The target is histidyl-tRNA synthetase from Bacteroidota, possibly a single domain of it.

Target sequence: MKSSLIDVFIFASLNKVMAQKPSIPKGTRDFSPVEVQRRQYVMNTIKHHFEHYGFMPIETPSFENSDTLLGKYGEEGDRLIFKILNNGQYLSKVNDQDLQSKNEYKVSPQISKRALRYDLTVPFARYVVQHQNDIAFPFKRYQIQPVWRADRPQHGRFQEFYQCDAM

Starting minibinder: MKTLQVQPGDFDYKQLEKDNKIARKYKKKEGIEPIIIIRKEEEFKSEEGIKELSKELEEGLKEVAKS

The predicted pose of the binder on its target:
Amino acid sequence: MKSSLIDVFIFASLNKVMAQKPSIPKGTRDFSPVEVQRRQYVMNTIKHHFEHYGFMPIETPSFENSDTLLGKYGEEGDRLIFKILNNGQYLSKVNDQDLQSKNEYKVSPQISKRALRYDLTVPFARYVVQHQNDIAFPFKRYQIQPVWRADRPQHGRFQEFYQCDAM
Amino acid sequence: MKTLQVQPGDFDYKQLEKDNKIARKYKKKEGIEPIIIIRKEEEFKSEEGIKELSKELEEGLKEVAKS
Repeated sequence: MKSSLIDVFIFASLNKVMAQKPSIPKGTRDFSPVEVQRRQYVMNTIKHHFEHYGFMPIETPSFENSDTLLGKYGEEGDRLIFKILNNGQYLSKVNDQDLQSKNEYKVSPQISKRALRYDLTVPFARYVVQHQNDIAFPFKRYQIQPVWRADRPQHGRFQEFYQCDAM
Repeated sequence: MKTLQVQPGDFDYKQLEKDNKIARKYKKKEGIEPIIIIRKEEEFKSEEGIKELSKELEEGLKEVAKS
């Protein structure tokens, strides 16, 4: 019965690893190869129509500075922006009174200097301001990139999804 | 000034429309009027669905070009 003891020990180890189910955050999706191919076909169809009308692609970072995004969408919209916690000792420079009062609206920008874009329009406006001396106007651009919105996850509602924006 | 926005693959049109109204507030302040096309992923599984998307894209891009 010596092989039985080894088999039980190996099985218990594998069972422990296999009992830890991987998961993804609510409101997100993995896509299979078939789903990726279908999504690519749709995105390429949209891309080709944009390009036929003379729009040219740009891409902007998934992150923007929080100051770029906050205040643009109103109070309700600002609550739906995913904020990215600063790395390191993120509390070290927080205003002590704000922290003691637990004022989330004042503390949040002090601990999260970057955020995920909520749409593609605000990042495009930032791009234009930064590059205006090098852009030939009128500037017809499109972006096909993901956006993030911190809505409560539900069936059929996603916190990460693509927009295809021509402007 | 008009823009064209396409949002493929969402299933909850009521929530997506609410979220787009929030984003629209910024655009309205900047004098931007978005034309929004929303499509579920299952609508792209047929030639007819793609044909309808292409028709709406052309109509929307014509409106953007006028602005």

All structures and binding outcomes here are computational predictions, and none has been measured.

## Trial 1: position 3

With p.Thr3Met, the binder's predicted grip on the target tightens greatly. Thr3, on the binder's first strand, rests against target Met167. Methionine keeps that contact and also reaches target Asp165, so its longer, flexible side chain probably covers more of the target strand. This variant becomes the working design.

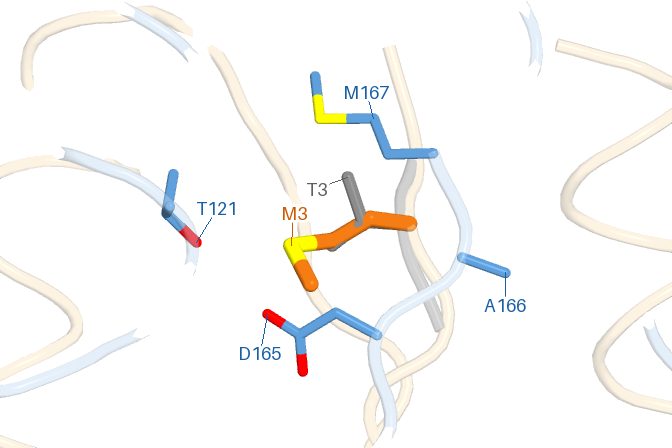
The p.Thr3Met site, with the old side chain gray, the new one orange, and target residues including Asp165 and Met167 blue. These views use one predicted model apiece and draw its polar contacts as dashes; only those that persist from model to model count as bonds in the text.

## Trial 2: position 27

Predicted engagement of the target by the p.Lys27Phe variant wanes sharply. Lys27, on the binder's first helix, forms a salt bridge with target Asp119 and a hydrogen bond to target Thr121. Phenylalanine touches both but bonds to neither, and a bulky, rigid ring may fit this polar spot poorly. Lys27 stays.

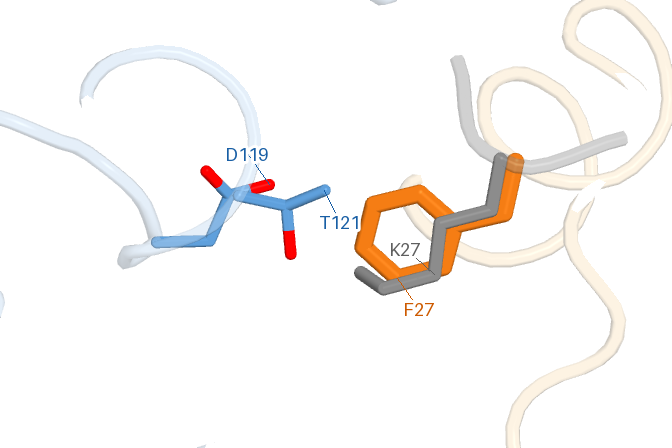
The p.Lys27Phe substitution beside target Asp119 and Thr121.

## Trial 3: positions 5 and 23

The modelled interaction of the p.Gln5Arg/p.Ala23Ile variant loses strength against the working design. On the binder's first strand, Gln5 lies against target Asp165. Arginine adds salt bridges to target Asp119 and Asp165 and a hydrogen bond to Thr121, but approaches the like charge of target Arg149. On the first helix, Ile23 extends alanine's contact with target Tyr118 to Tyr73 and Asp119. This trial alone cannot assign blame, and neither substitution is kept.

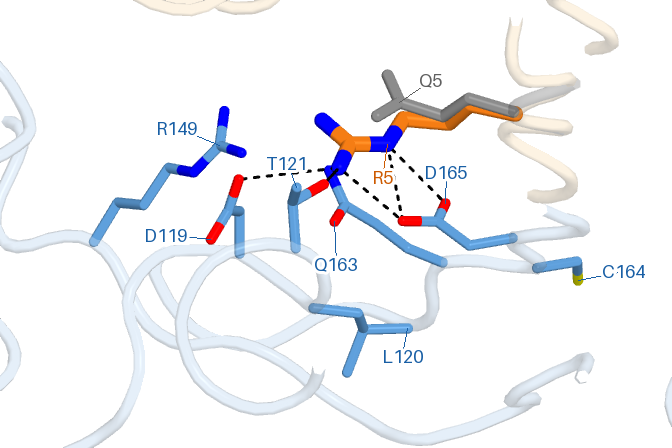
The p.Gln5Arg substitution among target Asp119, Thr121, Arg149 and Asp165.

## Trial 4: positions 19 and 41

With p.Asp19Leu/p.Glu41Asp on the binder, predicted affinity falls far below the working design's. Binder Asp19, on the first helix, sits against target Arg149 and near Asp151, while Glu41, on the second helix, only grazes target Arg38. The variant cannot be placed reliably, so its contacts are unknown. A greasy leucine among charged neighbours is one possible cause. Both substitutions are dropped.

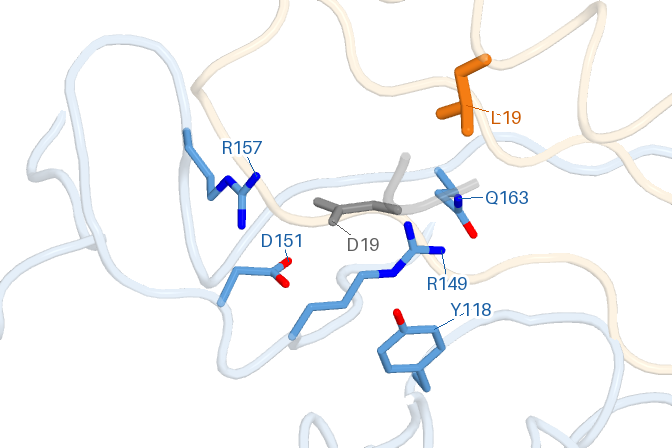
The p.Asp19Leu substitution laid onto the earlier design's pose, near target Arg149, Asp151 and Arg157.

## Trial 5: positions 53 and 61

The computed grip of the p.Leu53Met/p.Leu61Tyr variant loosens greatly. Both positions lie on the binder's third helix, where Leu53 brushes target Val42 and Ile46, and Leu61 nestles among target His49, Phe50, Tyr53 and Phe55. No dependable bound structure emerges. Tyrosine may crowd that aromatic pocket, though the methionine could also contribute. Both leucines stay.

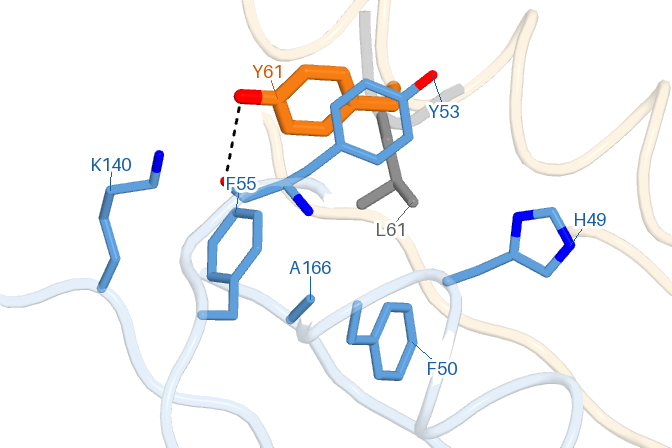
The p.Leu61Tyr substitution with target His49, Phe50, Tyr53 and Phe55.

## Trial 6: position 3

Engagement by the p.Met3Ile variant is predicted to wane steeply. Binder Met3 lies across target Asp165 and Met167, whereas isoleucine hardly reaches Asp165 and loses Met167. Like the original threonine, isoleucine is shorter and branches next to the backbone, which suggests that reach matters more here than hydrophobicity alone. Met3 is retained.

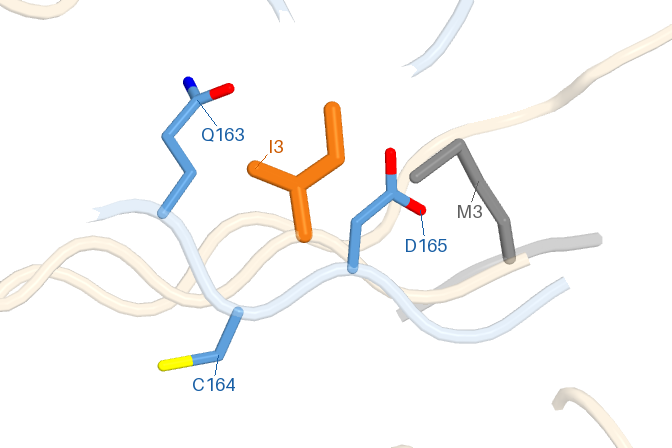
The p.Met3Ile site, with the old binder laid onto the new pose, beside target Gln163, Cys164 and Asp165.

## Trial 7: position 5

The predicted interaction of the p.Gln5Arg variant loses a great deal of strength against the working design. Arginine again bridges to target Asp119 and Asp165 while sitting close to target Arg149. Repulsion, or the cost of burying a large charged group, may outweigh those bridges. Since arginine is harmful alone, binder Ile23 may have softened the loss in trial 3. Gln5 stays.

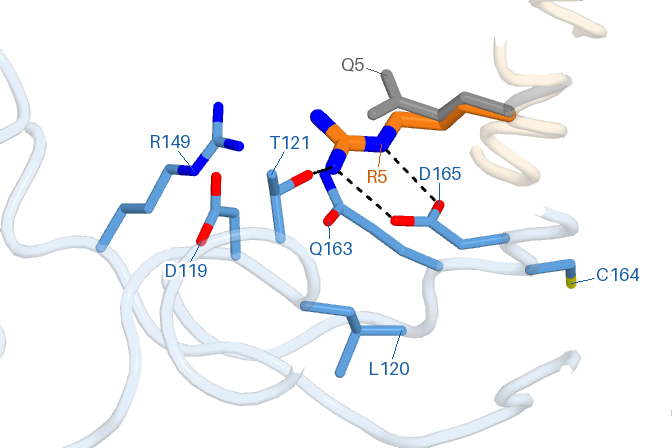
The p.Gln5Arg substitution near target Asp119, Arg149, Gln163 and Asp165.

## Trial 8: position 4

With p.Leu4Ser on the binder, expected affinity decreases sharply. Binder Leu4 pairs its backbone with target Ala166, and the variant has no trustworthy bound arrangement. Serine could make the same backbone hydrogen bond, so the likelier problem is lost hydrophobic bulk or a less stable strand. Leu4 is kept.

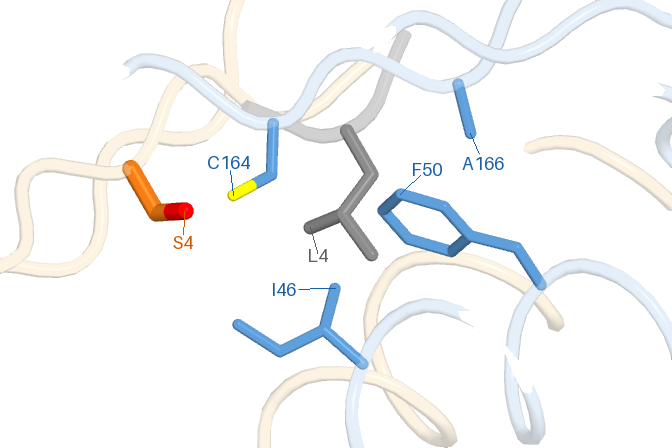
The p.Leu4Ser substitution laid onto the earlier design's pose, with target Ile46, Phe50, Cys164 and Ala166.

## Trial 9: position 41

The modelled grip of the p.Glu41Gln variant neither tightens nor loosens appreciably. Binder Glu41 only skims target Arg38, and glutamine finds no lasting partner. The negative charge seems to contribute little in this design, which carries on unchanged.

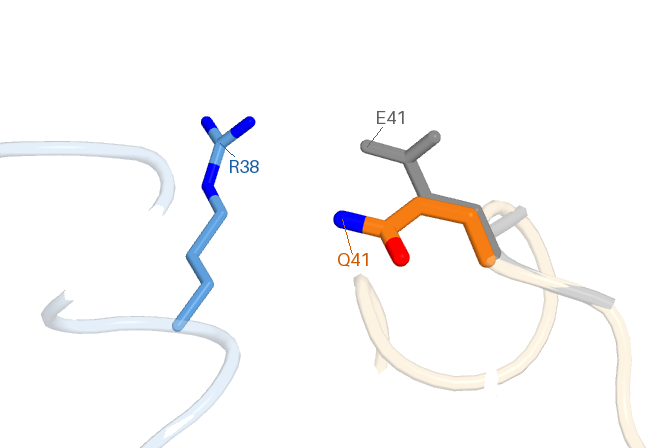
The p.Glu41Gln substitution and target Arg38.

## Trial 10: position 61

Computed engagement by the p.Leu61Tyr variant drops drastically. The fit of binder Leu61 among target His49, Phe50, Tyr53 and Phe55 gives way to a complex that cannot be modelled with confidence. Tyrosine alone thus suffices for a loss like that in trial 5, perhaps because the pocket cannot accommodate its ring and polar hydroxyl. Leu61 stays.

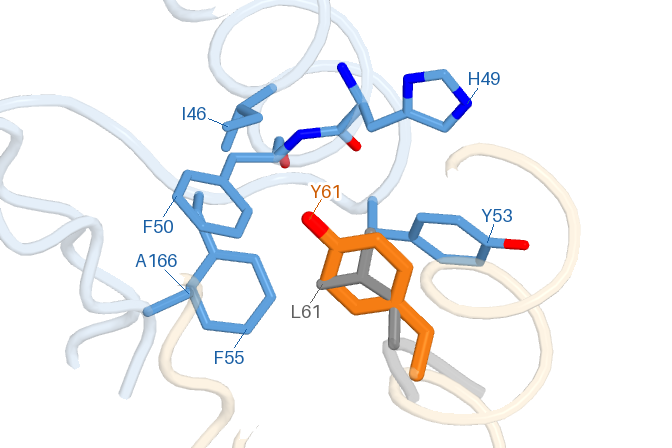
The p.Leu61Tyr substitution among target Ile46, His49, Phe50, Tyr53 and Phe55.

## Trial 11: positions 19 and 57

The predicted interaction of the p.Asp19Gln/p.Leu57Ile variant gains strength over the working design. Binder Asp19 holds a negative charge near target Asp151. Neutral glutamine hydrogen-bonds to that residue instead and still touches target Arg149. On the third helix, Ile57 meets target Ile46 and His49 just as leucine does.

Relief of repulsion is a plausible explanation, but the substitutions are not separated, and other contacts appear too, including binder Val6 with target Phe50. Both substitutions enter the working design.

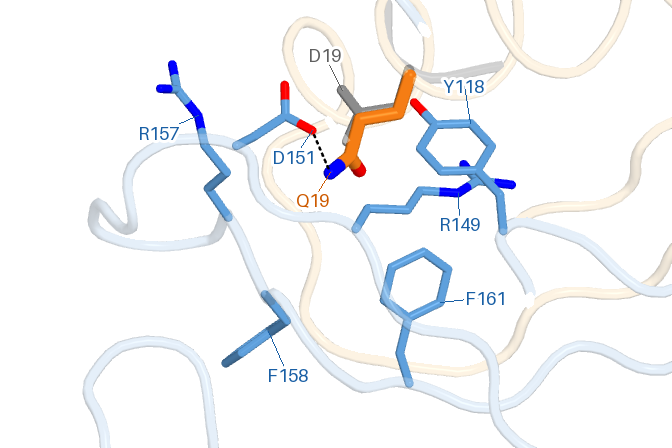
The p.Asp19Gln substitution with target Tyr118, Arg149, Asp151 and Arg157.

## Trial 12: position 62

With p.Lys62Tyr on the binder, predicted affinity roughly matches the working design's. Lys62, on the third helix, leans on target Tyr53, while tyrosine makes no consistent contact. That interaction appears dispensable, but the substitution offers no gain and is not kept.

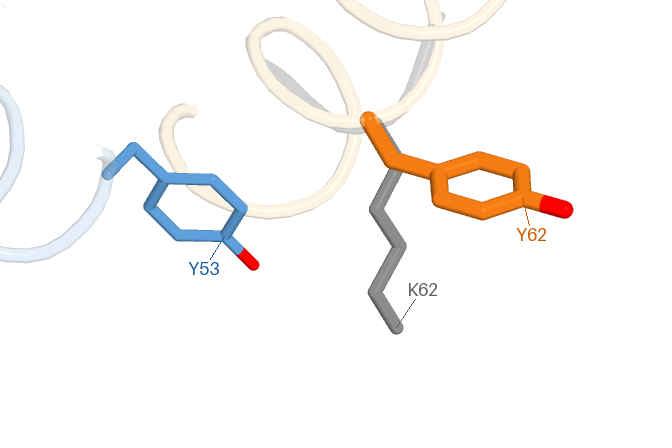
The p.Lys62Tyr substitution and target Tyr53.

## Trial 13: position 5

The expected grip of the p.Gln5Val variant is about unchanged. Binder Gln5 contacts target Asp165, whereas valine only brushes target Gln163, Cys164 and Asp165. A small, neutral residue suited to strands is apparently tolerated where arginine is not. The working design keeps Gln5.

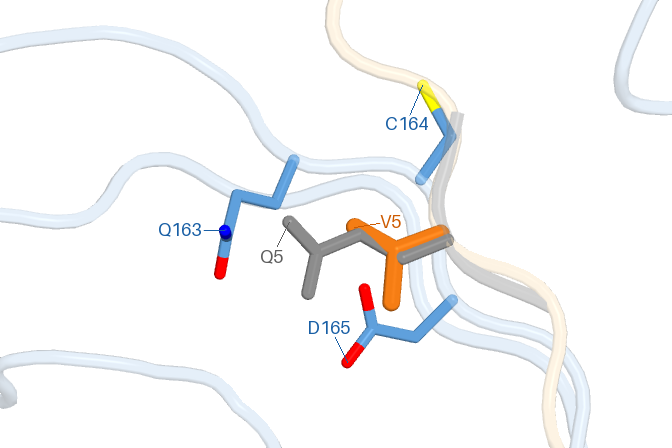
The p.Gln5Val substitution alongside target Gln163, Cys164 and Asp165.

## Trial 14: position 8

Predicted engagement by the p.Pro8Val variant intensifies. Pro8, on the binder's first strand, touches target Val42 and Met43. Valine keeps the Met43 contact and adds a backbone hydrogen bond with target Tyr162. Proline has no amide hydrogen to donate, so replacing it probably lets the two strands pair further along. Val8 joins the working design.

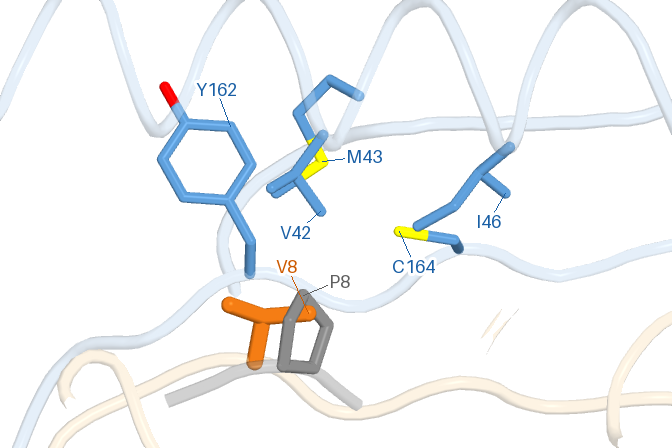
The p.Pro8Val substitution with target Val42, Met43 and Tyr162.

## Trial 15: position 61

The computed interaction of the p.Leu61Phe variant loses strength against the working design. Phenylalanine keeps leucine's contacts with target Phe50 and Tyr53 and reaches Phe55 and Ala166, but gives up His49. Both aromatic replacements fare worse than leucine, suggesting that this pocket prefers a smaller aliphatic shape. Leu61 remains.

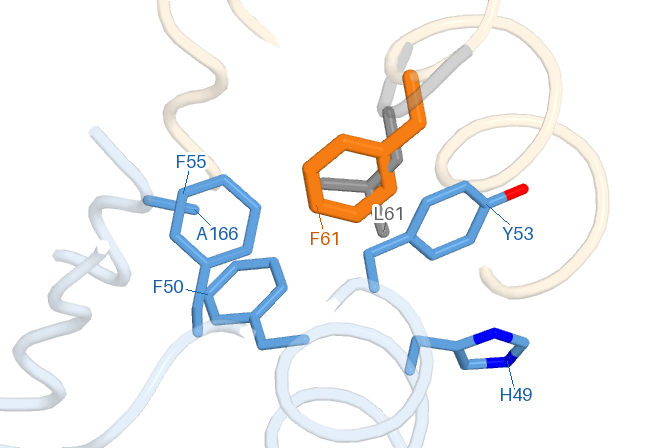
The p.Leu61Phe substitution among target His49, Phe50, Tyr53, Phe55 and Ala166.

## Trial 16: positions 19 and 27

With p.Gln19Asp/p.Lys27Glu on the binder, modelled affinity stays about level with the working design's. Asp19 loses the hydrogen bond to target Asp151 and restores the like-charge pairing, though it gains a hydrogen bond to target Tyr118 involving the backbone. Glu27 gives up lysine's bonds to target Asp119 and Thr121 and puts a negative charge near Asp119.

Binder Gln5 and Gln15 gain hydrogen bonds to target Asp165 and Asp151 respectively, but the contacts do not fully explain the tolerance. The result cautions against explaining trials 2 and 11 by charge alone. Neither substitution is kept.

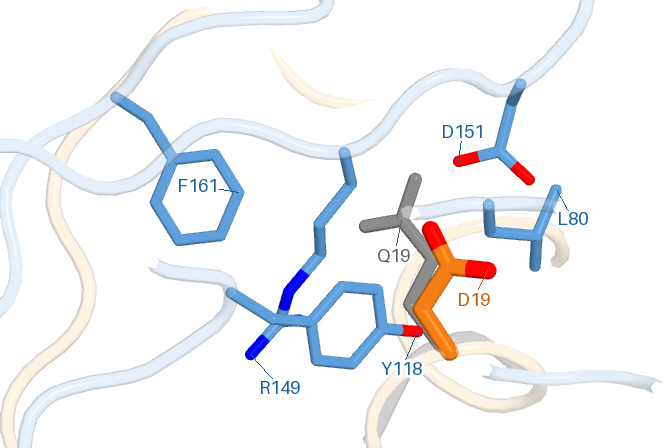
The p.Gln19Asp substitution near target Tyr118, Arg149 and Asp151.

## Trial 17: positions 7 and 44

The predicted grip of the p.Gln7Ile/p.Phe44Leu variant holds roughly steady. On the binder's first strand, Ile7 still meets target Phe161 but loses glutamine's hydrogen bond to target Gln163. On the second helix, Leu44 retains target Val42 and lets go of Arg38. New contacts elsewhere, such as binder Phe11 with target Phe158, may compensate. The pair is not carried forward.

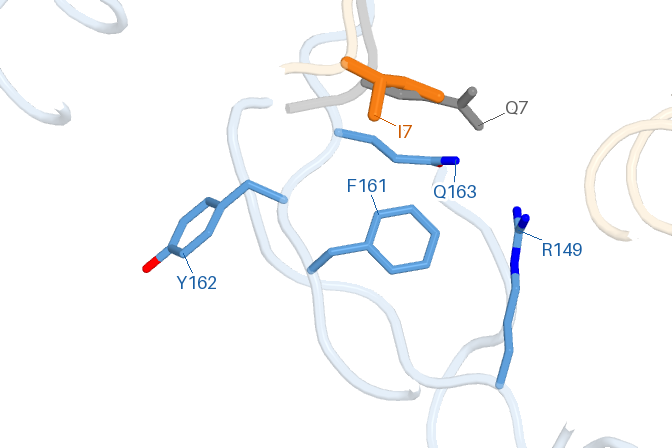
The p.Gln7Ile substitution beside target Phe161, Tyr162 and Gln163.

## The final design and what the target wants

The best design overall is the one from trial 14, p.Thr3Met/p.Pro8Val/p.Asp19Gln/p.Leu57Ile, which is predicted to bind far better than the start.

Final sequence: MKMLQVQVGDFDYKQLEKQNKIARKYKKKEGIEPIIIIRKEEEFKSEEGIKELSKEIEEGLKEVAKS

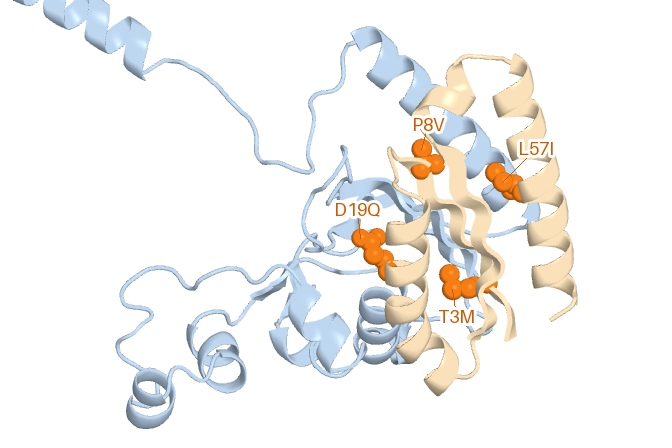
The whole final complex, with the target pale blue, the binder pale orange, and side chains that differ from the start as orange spheres.

The predictions favor a binder strand that pairs with the target's own, through backbone hydrogen bonds from binder Leu4, Val6 and Val8 to target Ala166, Cys164 and Tyr162. Position 3 does best with long, flexible methionine lying over target Asp165 and Met167. Position 4 prefers leucine to serine, position 5 accepts neutral glutamine or valine, and position 8 appears to benefit from a free backbone amide.

On the binder's third helix, they favor aliphatic side chains, with Ile57 against target Ile46 and His49, and Leu61 in the aromatic pocket. On the first helix, the best design offers polar Gln19 to target Arg149 and Asp151, and Lys27 to target Asp119 and Thr121, although acidic residues at both positions together are tolerated. The gain from Gln19 and Ile57 is established only for the pair. The substitutions p.Glu41Gln, p.Lys62Tyr and p.Gln7Ile/p.Phe44Leu make little predicted difference.

On the binder, the predictions argue against threonine or isoleucine at position 3, serine at 4, arginine at 5, proline at 8, phenylalanine at 27, and tyrosine or phenylalanine at 61. Across these trials, they reward side-chain fit and strand pairing more consistently than added salt bridges.